# A nanobody against a Burkholderiales response regulator

An arginine stands out from a helix of our target, a response regulator transcription factor from Burkholderiales. Its positive charge borders a patch of leucines, with a polar loop nearby.

Target sequence, possibly a single domain: MQAIASPSSLKVFLVDDSPLICQRLSTLLGAIPGVQVIGTAATQDEARQLESNHADVAIVDMQLRDGSGINVLRNISASGRAIVPIVLTNYADAQFRRQCLQEGARFFFDKSTEFGRVRDTIRQMAEARSAGHPGASS

Starting nanobody: QVQLVESGGGLVQPGGRLRLSCAASGFTGSIAMMQWYRQSPGTERELVAAILVENGLTDYGDSVKGRFTISRDNAKTTVYLEMNSLKPEDTATYYCSADYDYDNYWGRGTQVTVSS

All structures here, and every gain, loss or lack of change in binding, are computational estimates, not measurements. Numbering is sequential along each chain, with no antibody scheme. Each trial edits the incumbent, the best nanobody so far.

## CDR3 and the polar loop

Q: What does asparagine 104 to glutamine do? This CDR3 residue only grazes the target's Ser112 through Phe115.

A: Predicted affinity decreases, and the start remains the incumbent. The variant cannot be placed reliably on the target. Glutamine keeps the amide but adds a carbon, perhaps too much length here.

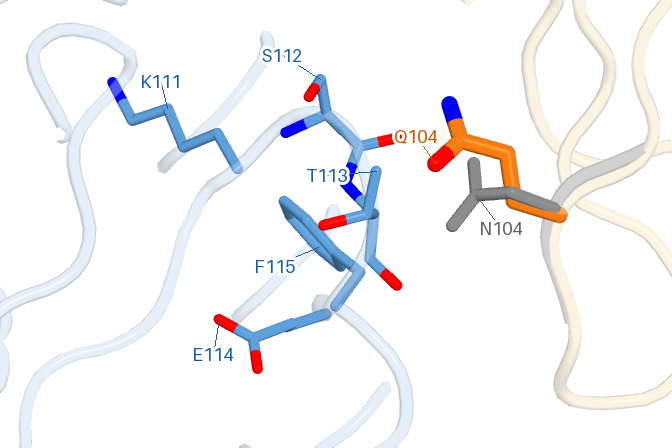
Asparagine 104 to glutamine, overlaid on the earlier pose near target Lys111 through Phe115, with the old side chain gray, the new orange and the target blue. Here and below, any dashes link polar atoms that lie close in one sampled model; a bond that most other predictions lack is treated as absent in the text.

## CDR2 and the helix

Q: What about leucine 52 to asparagine with aspartate 59 to histidine? Binder Leu52 rests against target Leu20, Gln23 and Arg24, while Asp59 hydrogen-bonds to target Ser18 and touches Leu20.

A: The pair is predicted to weaken binding and is dropped. No dependable pose emerges. Losing either the greasy leucine or the small carboxylate could be responsible.

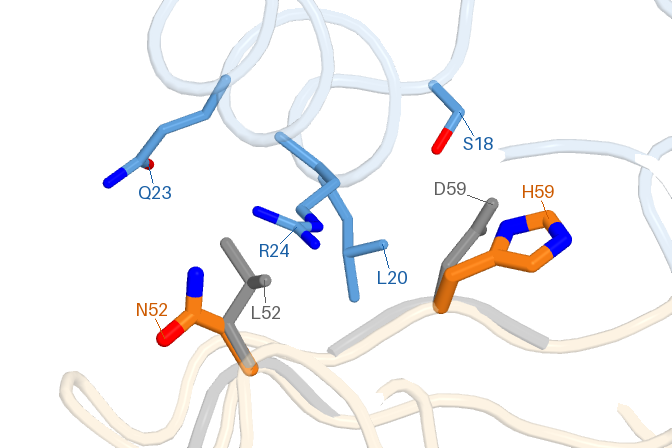
Leucine 52 to asparagine and aspartate 59 to histidine, overlaid on the earlier pose near target Ser18, Leu20, Gln23 and Arg24.

Q: How does leucine 52 to tyrosine fare with asparagine 55 to glycine? Beside Leu52's helix contacts, binder Asn55 hydrogen-bonds to target Gln23.

A: This variant is predicted to bind more weakly, so the incumbent stays. Its placement is uncertain. The ring may crowd the helix, and glycine has no side chain to bond with.

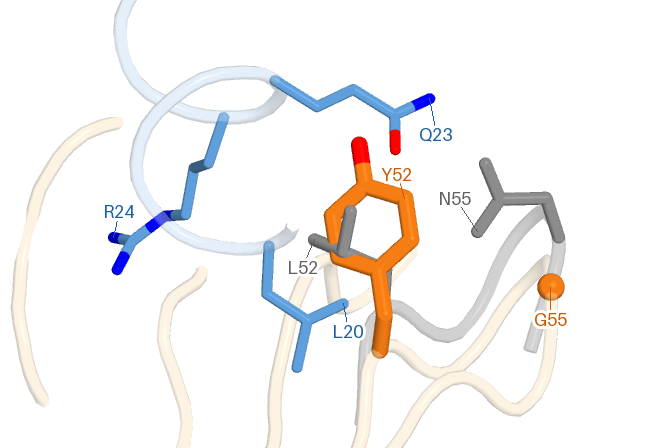
Leucine 52 to tyrosine and asparagine 55 to glycine, beside target Leu20, Gln23 and Arg24.

Q: What follows from aspartate 59 to glutamate with aspartate 99 to serine? The first meets target Ser18 and Leu20; the second, in CDR3, forms a salt bridge with target Arg24.

A: Together they are predicted to be deleterious, and neither is kept. The binding geometry is unresolved. Serine cannot form a salt bridge, but the longer acid at 59 may share the blame.

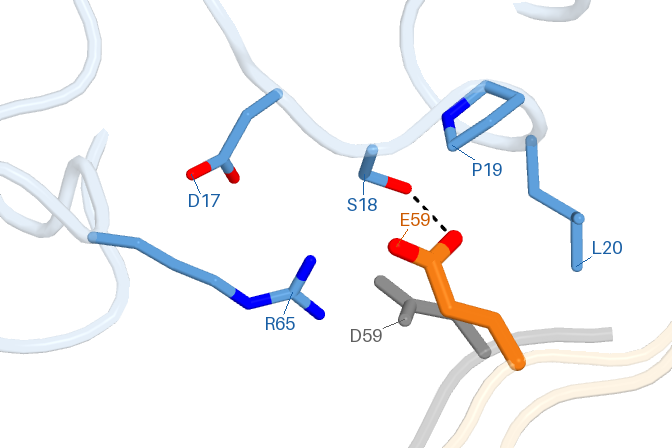
Aspartate 59 to glutamate, near target Ser18, Pro19 and Leu20.

## CDR1 and the edges of the site

Q: Does isoleucine 31 to proline matter? This CDR1 residue has no lasting contact with the target.

A: Predicted affinity increases, making this the new incumbent. The proline also stays clear of the target, but the binder's framework Arg45 gains a hydrogen bond to target Ser112. Proline may stiffen CDR1, though the contacts do not explain the link.

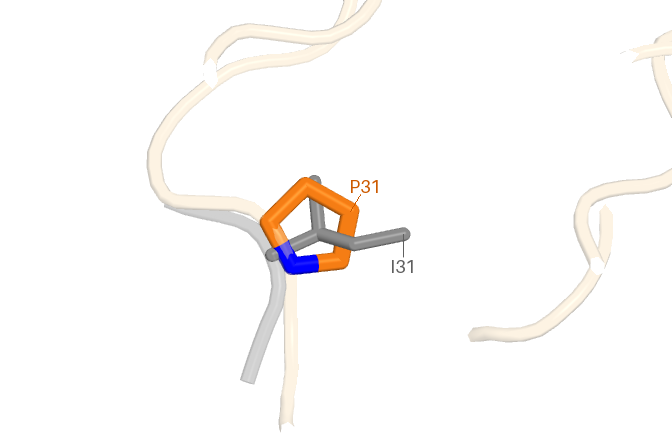
Isoleucine 31 to proline, with no target residue close enough to draw.

Q: What happens with asparagine 55 to threonine? The asparagine hydrogen-bonds to target Gln23.

A: The edit is predicted to weaken binding sharply and is discarded. No trustworthy pose results. Threonine, like glycine earlier, lacks the amide, which may matter for that bond or for CDR2's shape.

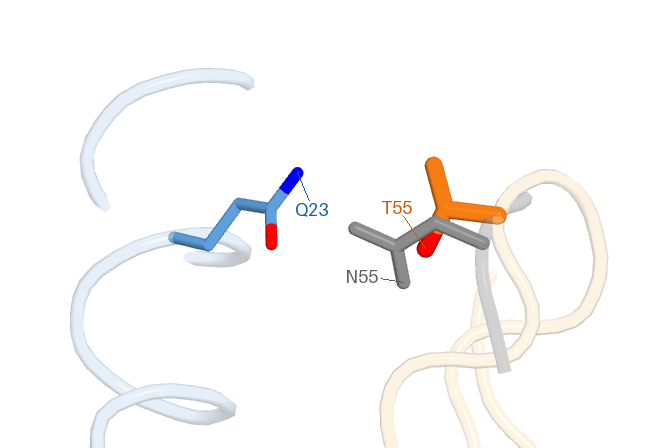
Asparagine 55 to threonine, beside target Gln23.

Q: And tyrosine 102 to lysine? The CDR3 ring lies against target Leu28 and Arg119.

A: Predicted affinity decreases steeply, so the tyrosine stays. The model cannot settle on a complex. Lysine probably covers leucine poorly while bringing positive charge toward an arginine.

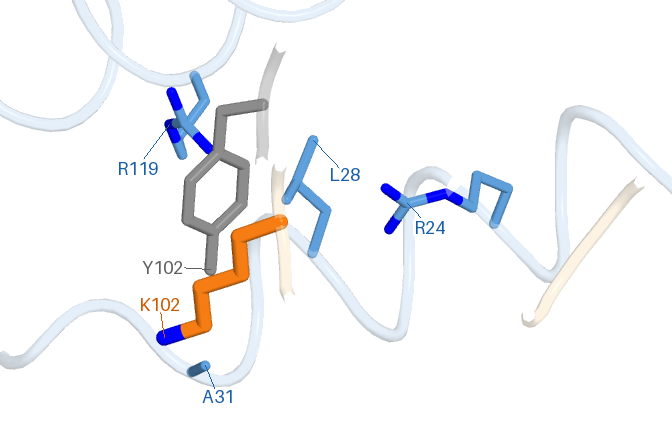
Tyrosine 102 to lysine, near target Arg24, Leu28 and Arg119.

Q: What does leucine 57 to tyrosine bring? This CDR2 leucine contacts target Pro19 and Leu20.

A: The variant is predicted to bind far more weakly and is set aside. Its position is ill-defined. A long, flat ring may not fit where the branched leucine nestles.

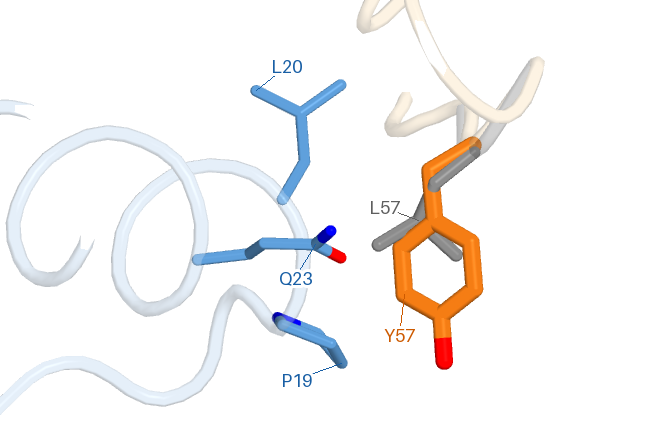
Leucine 57 to tyrosine, overlaid on the earlier pose near target Pro19, Leu20 and Gln23.

## The acid facing Arg24

Q: What comes of aspartate 99 to glutamate? The aspartate pairs with target Arg24.

A: This is predicted to strengthen binding greatly, and it joins Pro31 in the incumbent. Glu99 keeps the salt bridge and also touches target Phe115. Binder Asn104 and Trp106 gain hydrogen bonds to the backbone of target Phe115 and Ser112, respectively. The extra carbon plausibly lets CDR3 settle against the loop while still reaching the arginine.

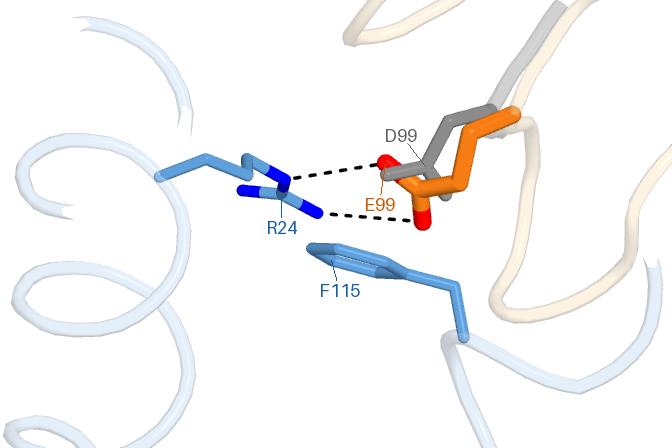
Aspartate 99 to glutamate, beside target Arg24 and Phe115.

Q: How about aspartate 59 to tyrosine with glutamate 99 to tryptophan? The first meets target Ser18 and Leu20, the second Arg24 and Phe115.

A: The combination is predicted to be strongly deleterious, and both acids stay. No clear pose is found. Each edit trades charge for bulk, and their effects cannot be separated.

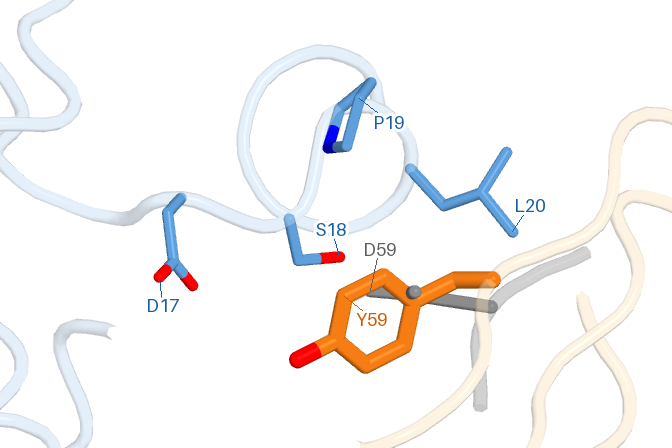
Aspartate 59 to tyrosine, near target Ser18, Pro19 and Leu20.

## Around Leu20

Q: What does alanine 50 to phenylalanine do? The CDR2 methyl group touches target Leu20.

A: Predicted affinity decreases markedly, leaving the incumbent unchanged. The variant has no reliable placement. Leu20 is already surrounded by binder side chains, so there is probably no room for a ring.

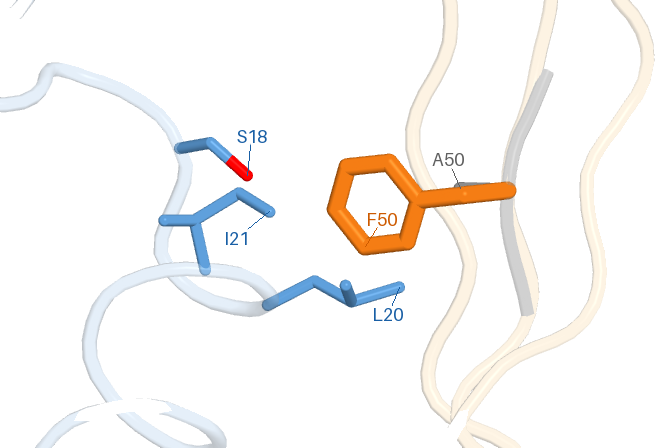
Alanine 50 to phenylalanine, overlaid on the earlier pose near target Ser18, Leu20 and Ile21.

Q: What about aspartate 59 to glycine alone? The aspartate bonds to target Ser18 and leans against Leu20.

A: It is predicted to weaken binding substantially and is not kept. The hydrogen bond disappears, Gly59 only brushes target Leu20, and binder Met33 loses that leucine. With the earlier paired edits, this suggests aspartate has a suitable length and polarity here.

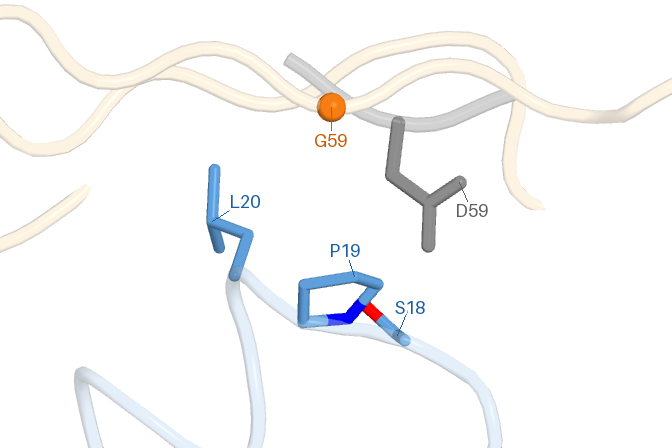
Aspartate 59 to glycine, near target Ser18, Pro19 and Leu20.

Q: And alanine 50 to tyrosine, at that same contact with target Leu20?

A: The variant is predicted to bind much more weakly, so alanine remains. The pose is again uncertain. Both rings fare badly, which points to size as the likely problem.

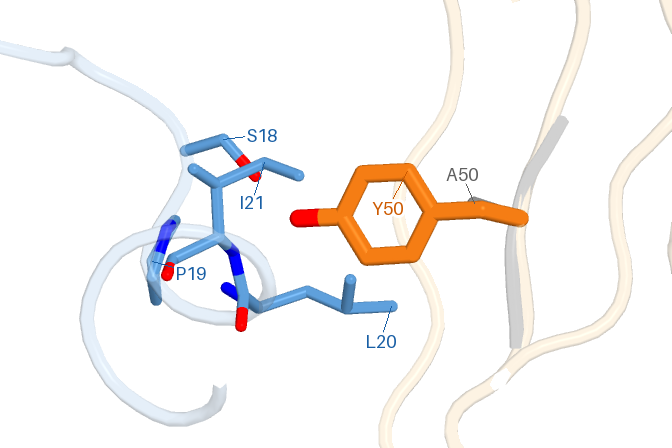
Alanine 50 to tyrosine, overlaid on the earlier pose near target Ser18 through Ile21.

## CDR3 and its neighbors

Q: What happens with valine 53 to isoleucine and tyrosine 100 to aspartate? Neither original residue contacts the target consistently.

A: The pair is predicted to be beneficial, and both enter the incumbent. Ile53 stays off the target, and Asp100 only skims target Arg24. However, binder Asp101 gains a salt bridge to Arg24 and takes over target Leu28 from binder Tyr102, while Asn104 gains a bond to target Lys111's backbone. CDR3 seems to rearrange, though neither edit can be credited alone.

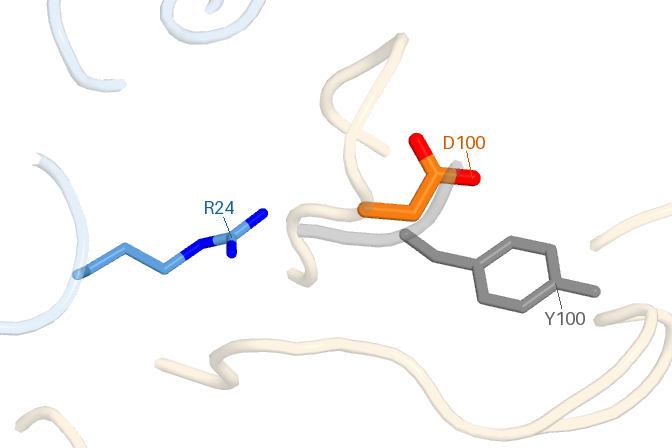
Tyrosine 100 to aspartate, beside target Arg24.

Q: How does alanine 32 to proline fare with asparagine 104 to lysine? Binder Ala32 touches target Arg24, and Asn104 now hydrogen-bonds to the backbone of target Lys111, Ser112, Glu114 and Phe115.

A: Predicted affinity decreases heavily, and the incumbent stands. Pro32 still touches Arg24, and binder Met33 and Asp100 gain contacts with it. But Lys104 merely rests against target Ser112, its backbone bonds gone, and binder Met33, Tyr37 and Trp106 lose contacts. As with glutamine, a longer side chain may suit the loop poorly, though the proline could contribute.

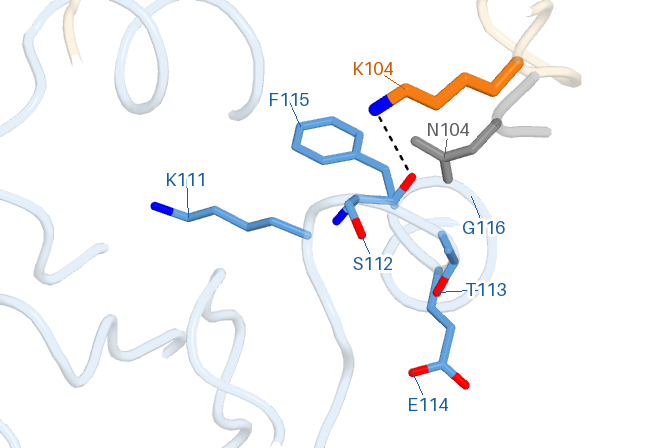
Asparagine 104 to lysine, beside target Lys111 through Gly116.

## The whole interface

The best design carries isoleucine 31 to proline, valine 53 to isoleucine, aspartate 99 to glutamate and tyrosine 100 to aspartate. It is predicted to bind far more tightly than the start, with a confidently modelled interface.

Final nanobody: QVQLVESGGGLVQPGGRLRLSCAASGFTGSPAMMQWYRQSPGTERELVAAILIENGLTDYGDSVKGRFTISRDNAKTTVYLEMNSLKPEDTATYYCSAEDDYDNYWGRGTQVTVSS

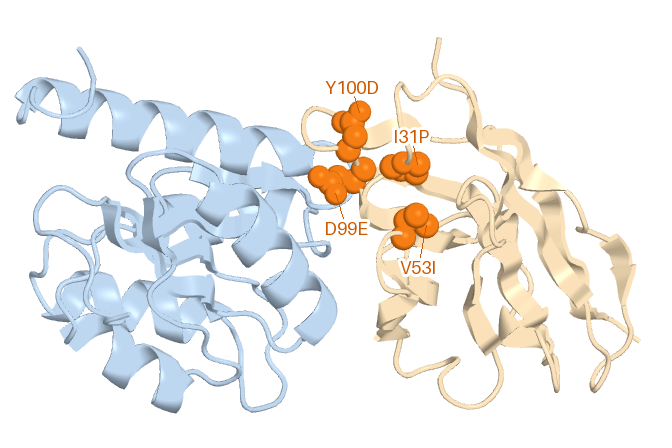
The final complex, target pale blue and binder pale orange, with side chains that differ from the start as orange spheres.

Around target Leu20, the predictions favor a snug nonpolar cradle: binder Met33, Leu52, Leu57 and a small Ala50, with Asp59 bonding to target Ser18. Target Arg24 calls for acids, supplied by binder Glu99 and Asp101, with glutamate preferred to aspartate at 99. At the target's loop, they favor the short amide of binder Asn104 against the backbone. Framework Trp106, Tyr37 and Arg45 assist at target Ser112, with Tyr37 also bonding to target Asn90 and Arg45 pairing with target Asp110.

The predictions argue against aromatic rings at binder positions 50 and 57, removing the acid at 59, and lengthening 104. Threonine at 55 and lysine at 102 are also best avoided, although neither position is among the final design's main contacts.